# Designing a minibinder against a VapC toxin

The target is a VapC family toxin from a type II toxin-antitoxin system of Pseudomonadota, and the binder is a helical protein of 90 residues.

Target sequence: MTVADHQPLERRSSVLVDSCVFIDAFDPCSPNHSDSLALLETLATRGVLVTMPAHGWFEVQCTLQRLRNEGKFVGPKIDEKQQCPLKLIHIDEKFIAKYAMADIPYIKAGDHIFLAVAKVNNVSLITSDGNMIKIAKAAGVSVFTPAEALLETRK

Starting binder: SMNMEELIEHLKRIIEEIYPISGPYIKLAVDSLAVLRLEQLKAEKDPKKKIEMAETLINVIEAVEKSSPLLVEIFGDDIEKAKRELKKLS

The site on the target combines helical residues, including Phe22, Phe26, Leu37, Glu41 and Ala44, with loops carrying Pro28, Lys72 to Pro76, Ile78 and Pro85. The binder meets it mainly with its second and third helices. All structures and outcomes here are computed from models of the complex rather than measured. Each round is compared with the parent, the best design up to that point.

## 1. Tyr25Phe

Tyr25Phe is expected to help. The binder's Tyr25, early in helix 2, lies against the target's Phe22, Leu40, Glu41, Ala44 and Pro85. Phenylalanine keeps those contacts and the backbone hydrogen bond to Glu41, giving up only a hydrogen bond to the backbone of Pro85. This largely nonpolar patch may suit a plain ring better than one with a hydroxyl to bury. The swap is carried forward.

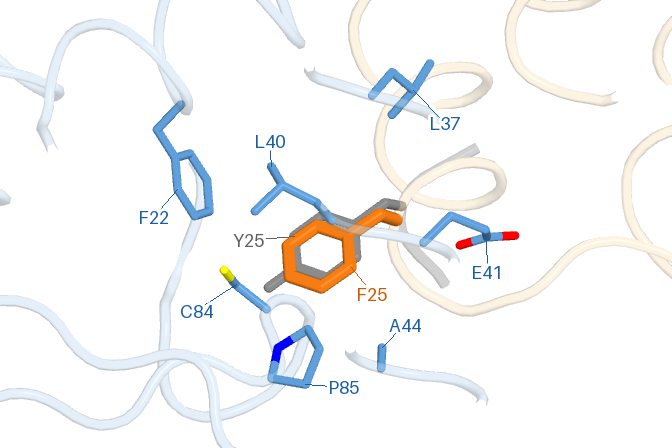
Tyr25Phe beside the target's Phe22, Leu40, Glu41, Ala44 and Pro85, with the old side chain gray, the new one orange and target residues blue. In every panel, a dashed line is a polar contact in that particular model; a bond that most other predictions lack is treated as absent in the text.

## 2. Pro24Tyr and Arg37Trp

Together, Pro24Tyr and Arg37Trp are predicted to be strongly deleterious. In the parent, Pro24 rests on the target's Ala44 and Pro85, while Arg37 hydrogen-bonds to the target's Lys72 backbone and touches Val74. The variant cannot be placed reliably. Bulky rings could disturb either end of helix 2, and the two effects cannot be separated.

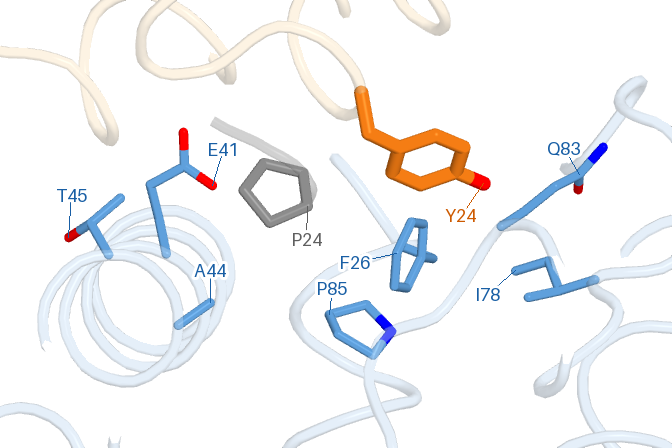
Pro24Tyr, with the variant overlaid on the parent's pose, near the target's Ala44, Thr45 and Pro85.

## 3. Phe25Val and Lys66Ala

The design with Phe25Val and Lys66Ala is a much poorer predicted binder. Valine still reaches the target's Leu40 and Glu41 and touches Cys84, but loses Phe22, Ala44 and Pro85. The neighboring binder Pro24 also loses Pro85. Binder position 66 only grazes the target's Ser34 before and after, so the missing ring is the likelier cause, though neither swap is tested alone.

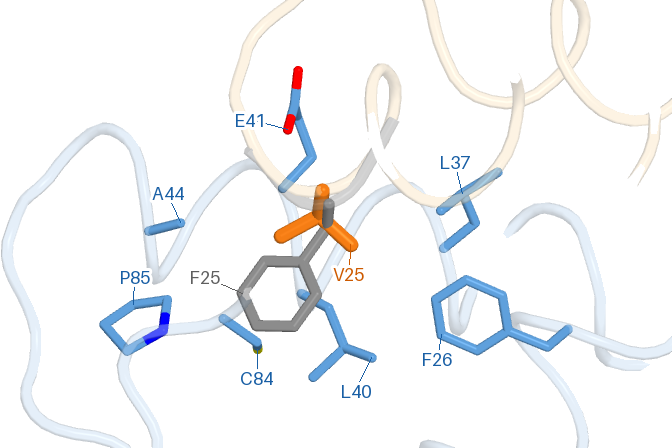
Phe25Val among the target's Leu40, Glu41, Ala44, Cys84 and Pro85.

## 4. Leu36Lys

Leu36Lys is predicted to be neutral. Both side chains lean on the target's Val74 from helix 2. The hydrocarbon stretch of lysine can plausibly stand in for leucine while its charge stays in water. The parent is unchanged.

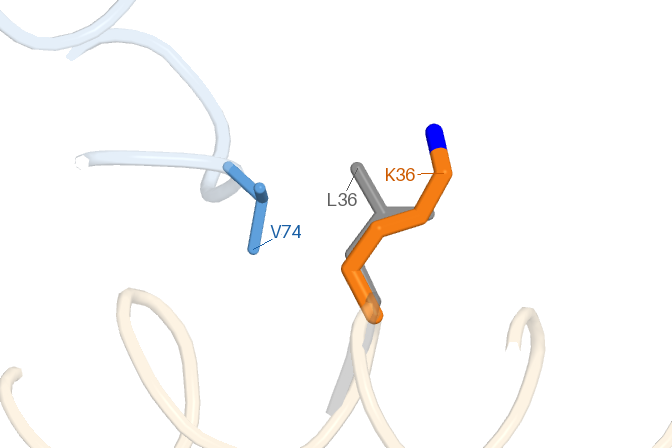
Leu36Lys next to the target's Val74.

## 5. Leu36Lys and Leu70Thr

Pairing Leu36Lys with Leu70Thr gives a better predicted binder. Lys36 again keeps the contact with the target's Val74, and binder position 70, in helix 4, has no lasting target contact as either residue. Since Leu36Lys alone is neutral, the gain appears to need Leu70Thr, by itself or in combination. The contacts do not show why. Both swaps enter the parent.

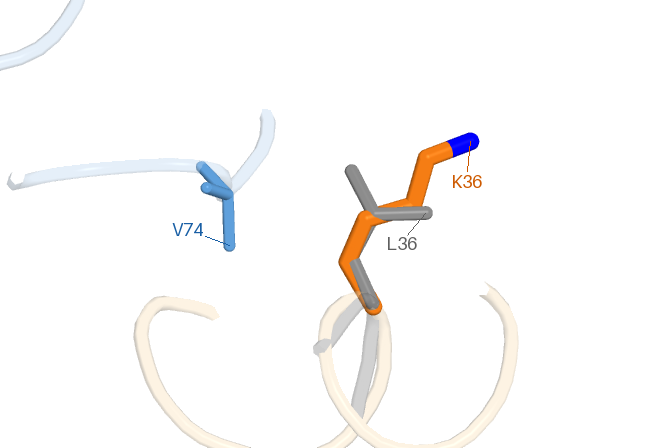
Leu36Lys, one swap of this pair, with the target's Val74.

## 6. Pro24Asn and Ile26Asn

Pro24Asn with Ile26Asn is expected to hurt badly. Asn24 leaves the target's Ala44 and Pro85 and merely brushes Glu41 and Gln83. Asn26 adds a hydrogen bond to the target's Glu41 but loses isoleucine's contact with Leu37, and contacts along binder helix 3 shift too. One added polar bond seems a poor exchange for this nonpolar packing.

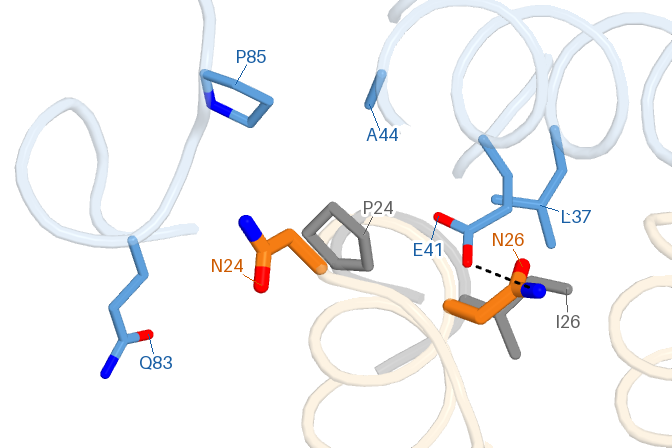
Pro24Asn and Ile26Asn near the target's Leu37, Glu41, Ala44, Gln83 and Pro85.

## 7. Glu55Thr

Glu55Thr is expected to make no real difference. This position in binder helix 3 makes no sustained contact with the target in either form, so removing its charge costs no visible interaction. The swap is not kept.

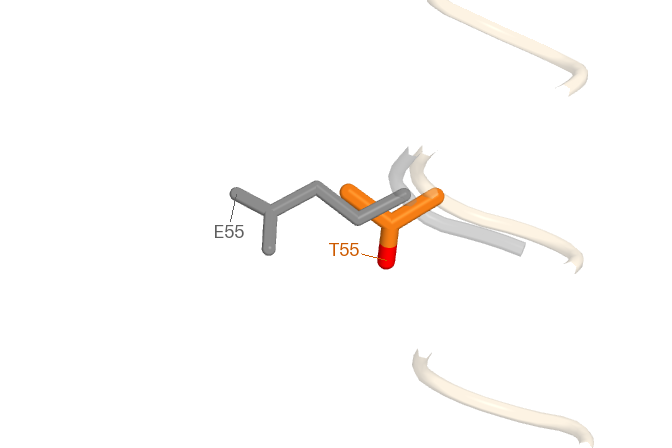
Glu55Thr, with no target residue near enough to draw.

## 8. Pro20Ala

The Pro20Ala variant is neither a better nor a poorer predicted binder. Alanine allows more backbone freedom than proline, but neither residue engages the target from this spot in helix 1. The parent keeps its proline.

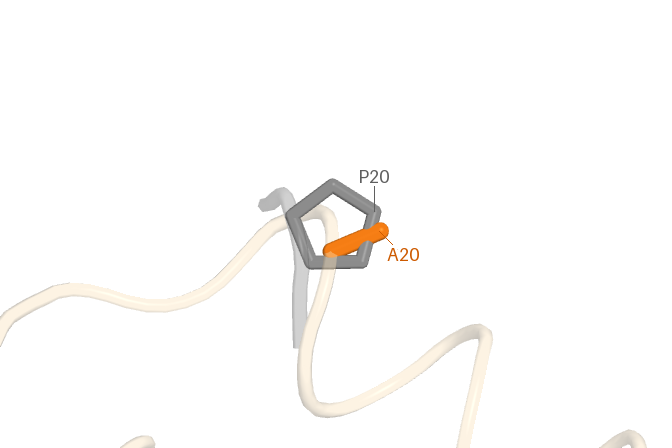
Pro20Ala, with no target residue within drawing range.

## 9. Gly23Arg and Pro24Met

Gly23Arg plus Pro24Met is predicted to be highly deleterious. The parent's Gly23, in the loop before helix 2, makes a backbone hydrogen bond to the target's Glu41, and Pro24 covers Ala44 and Pro85. No dependable pose emerges for the variant. Glycine permits unusual backbone angles and proline suits the start of a helix, so replacing both may distort the turn that faces Glu41.

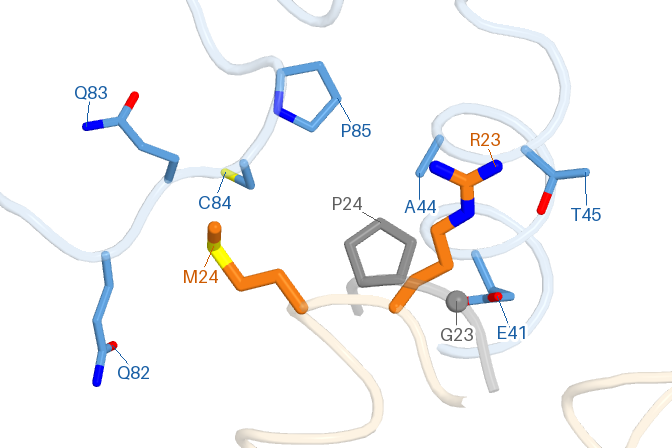
Gly23Arg and Pro24Met beside the target's Glu41, Ala44, Thr45 and Pro85.

## 10. Phe25Lys and Leu33Tyr

Combining Phe25Lys and Leu33Tyr yields a far poorer predicted binder. The parent's Phe25 occupies the patch around the target's Phe22 and Leu40, and Leu33 fits against the target's Phe26, Pro28 and Phe73. The variant's placement is uncertain, so its contacts cannot be read. A charge in the first patch or a larger ring in the second could be responsible.

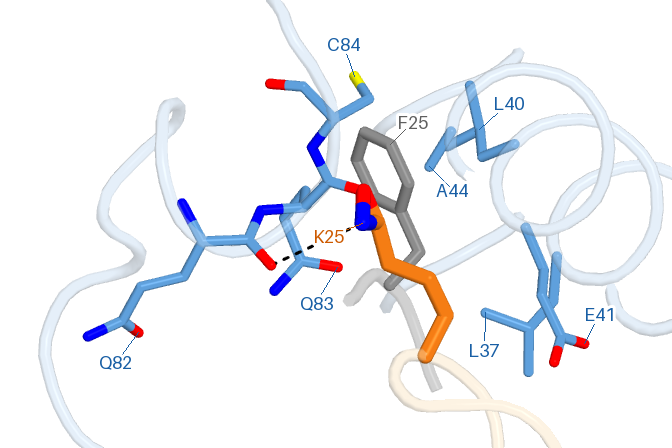
Phe25Lys near the target's Leu37, Leu40, Glu41 and Ala44.

## 11. Lys27Gln and Ala34Met

Lys27Gln and Ala34Met are jointly predicted to be beneficial. Neither helix 2 position holds a contact with the target, before or after. Elsewhere, binder Phe25 gains the target's Phe26, and binder Val64 gains the target's Leu37. The pair may act indirectly by adjusting how the helices sit, though neither swap can be credited alone. Both are carried forward.

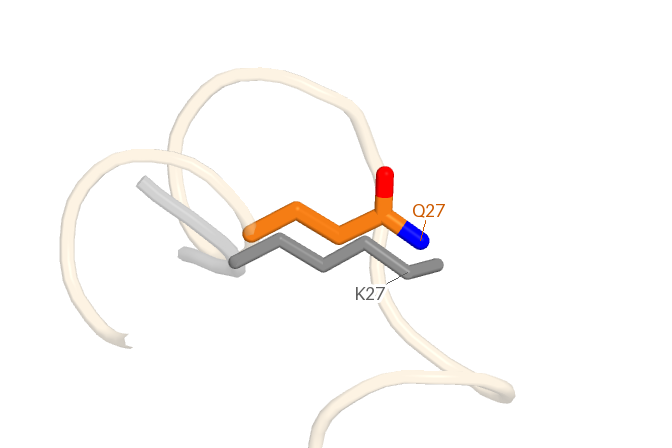
Lys27Gln, with no target residue close enough to show.

## 12. Ala29Phe and Lys36Asn

Ala29Phe together with Lys36Asn is expected to hurt severely. The binder's Ala29 sits against the target's Phe26. Phenylalanine reaches the target's Ala25 and Leu37 as well, but binder Phe25 loses its contact with Phe26. Meanwhile, Asn36 trades the target's Val74 for Gly75. The new ring may crowd a snug spot, although the change at 36 could contribute.

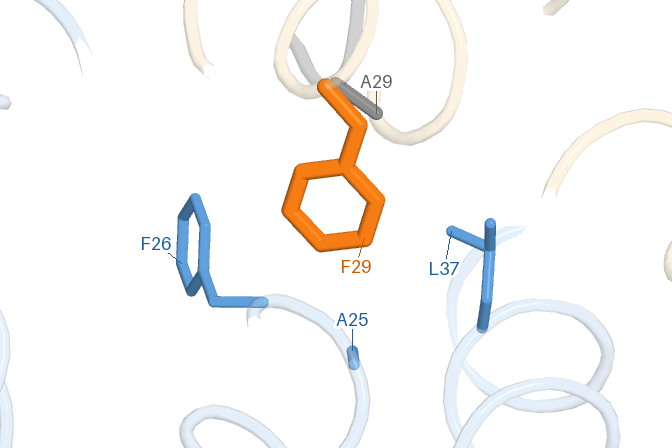
Ala29Phe against the target's Ala25, Phe26 and Leu37.

## 13. Val64Ala

Val64Ala makes a poorer predicted binder. Valine in helix 3 presses on the target's Leu37, which alanine hardly reaches. Binder Ala63 also loses the target's Pro28, and binder Ser67 loses the target's Ser34. Valine's two extra methyl groups thus seem to help seat this stretch of helix.

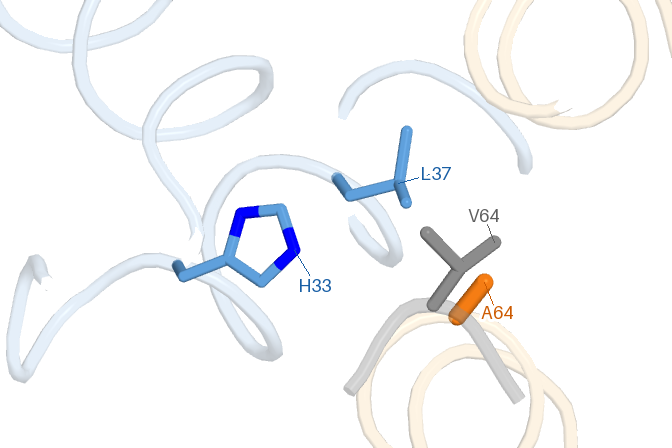
Val64Ala near the target's His33 and Leu37.

## 14. Asp31Ile and Ala63Glu

The combination of Asp31Ile and Ala63Glu is predicted to be very deleterious. In the parent, Asp31 of helix 2 just skims the target's Pro76, and Ala63 of helix 3 rests on the target's Pro28. The variant finds no trustworthy pose. A carboxylate may be unwelcome beside Pro28, but the loss of Asp31 could matter too.

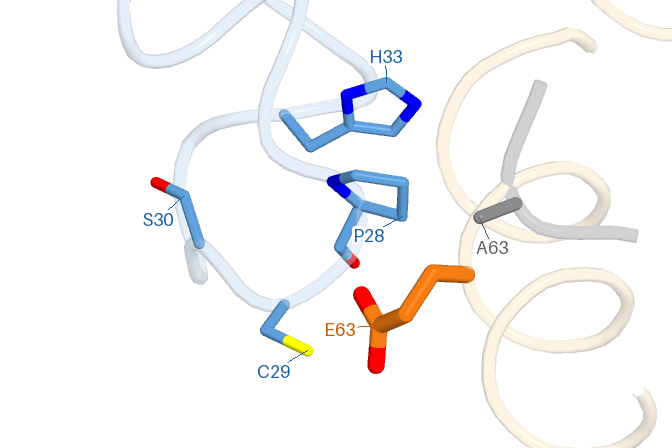
Ala63Glu, with the variant superimposed on the parent's pose, near the target's Pro28, Cys29, Ser30 and His33.

## 15. Ala29Leu and Leu33Met

With Ala29Leu and Leu33Met, the design is a much poorer predicted binder. Leu29 keeps the target's Phe26 and adds Leu37, while Met33 keeps the target's Pro28 and Phe73 but loses Phe26. Binder Phe25, Val60 and Val64 lose the target's Val50, Pro28 and Leu37, respectively. As in round 12, extra bulk at 29 may push neighbors off the surface, but again a second swap shares the suspicion.

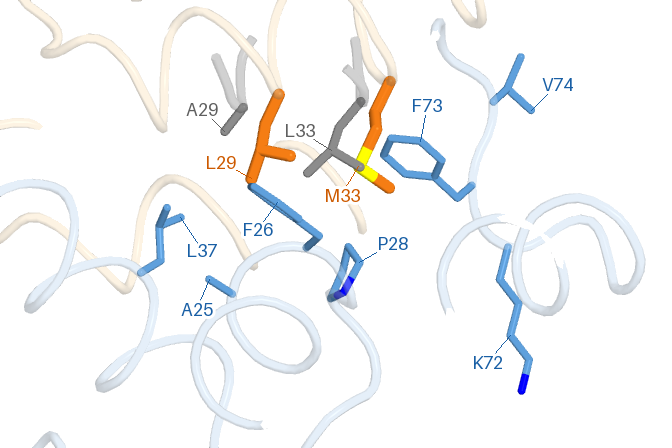
Ala29Leu and Leu33Met among the target's Phe26, Pro28, Leu37 and Phe73.

## 16. Ala63Tyr

Ala63Tyr is expected to hurt. Tyrosine keeps alanine's contact with the target's Pro28, and a backbone hydrogen bond to the target's Ser34 appears. These contacts do not explain the decline, though a rigid ring may be awkward to accommodate here.

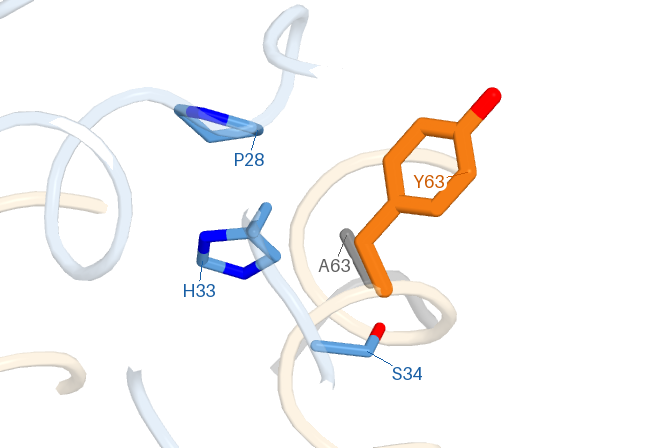
Ala63Tyr beside the target's Pro28, His33 and Ser34.

## 17. Ala63Lys and Ile74Glu

Ala63Lys with Ile74Glu is predicted to be neutral. Lysine retains the packing against the target's Pro28 and adds a hydrogen bond to its backbone. Binder position 74, in helix 4, has no persistent target contact either way. Unless the swaps offset each other, position 63 tolerates a long, flexible side chain, so size alone would not explain tyrosine's result. Neither swap is kept.

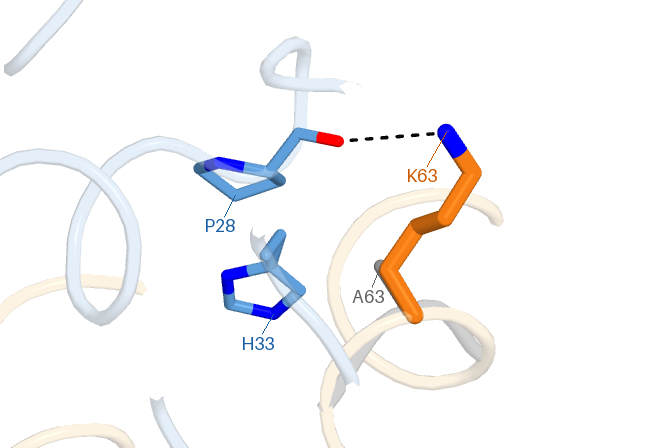
Ala63Lys next to the target's Pro28 and His33.

## The final design and what the target wants

The best design comes from round 11 and carries Tyr25Phe, Lys27Gln, Ala34Met, Leu36Lys and Leu70Thr. It is a far better predicted binder than the start, with a confidently modelled interface.

Final binder: SMNMEELIEHLKRIIEEIYPISGPFIQLAVDSLMVKRLEQLKAEKDPKKKIEMAETLINVIEAVEKSSPTLVEIFGDDIEKAKRELKKLS

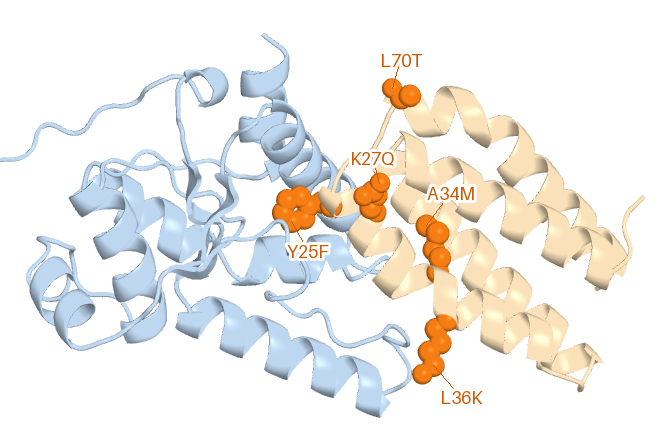
The final complex, with the target pale blue, the binder pale orange and the side chains that differ from the start as orange spheres.

The predictions favor phenylalanine at binder position 25, filling the nonpolar patch formed by the target's Phe22, Phe26, Leu40, Ala44, Val50 and Pro85. They also favor keeping the surrounding Gly23, Pro24 and Ile26, in a segment whose backbone hydrogen-bonds to the target's Glu41.

Further along helix 2, the favored design has a small Ala29 against the target's Phe26, Leu33 against the target's Phe26, Pro28 and Phe73, and Arg37 reaching the target's Lys72 backbone. The evidence for these residues, as for Gly23, Pro24 and Ile26, comes only from paired swaps. Binder position 36 accepts leucine or lysine beside the target's Val74. In helix 3, valine is preferred to alanine at 64, against the target's Leu37, and alanine, or possibly lysine, suits 63.

The models argue against shrinking or charging binder position 25, remaking the turn before it, enlarging 29, or placing tyrosine and perhaps glutamate at 63. Added hydrogen bonds and contacts do not guarantee better predicted binding, while swaps away from the interface can accompany gains. Above all, the predictions favor close-fitting nonpolar side chains that leave their neighbors' packing intact.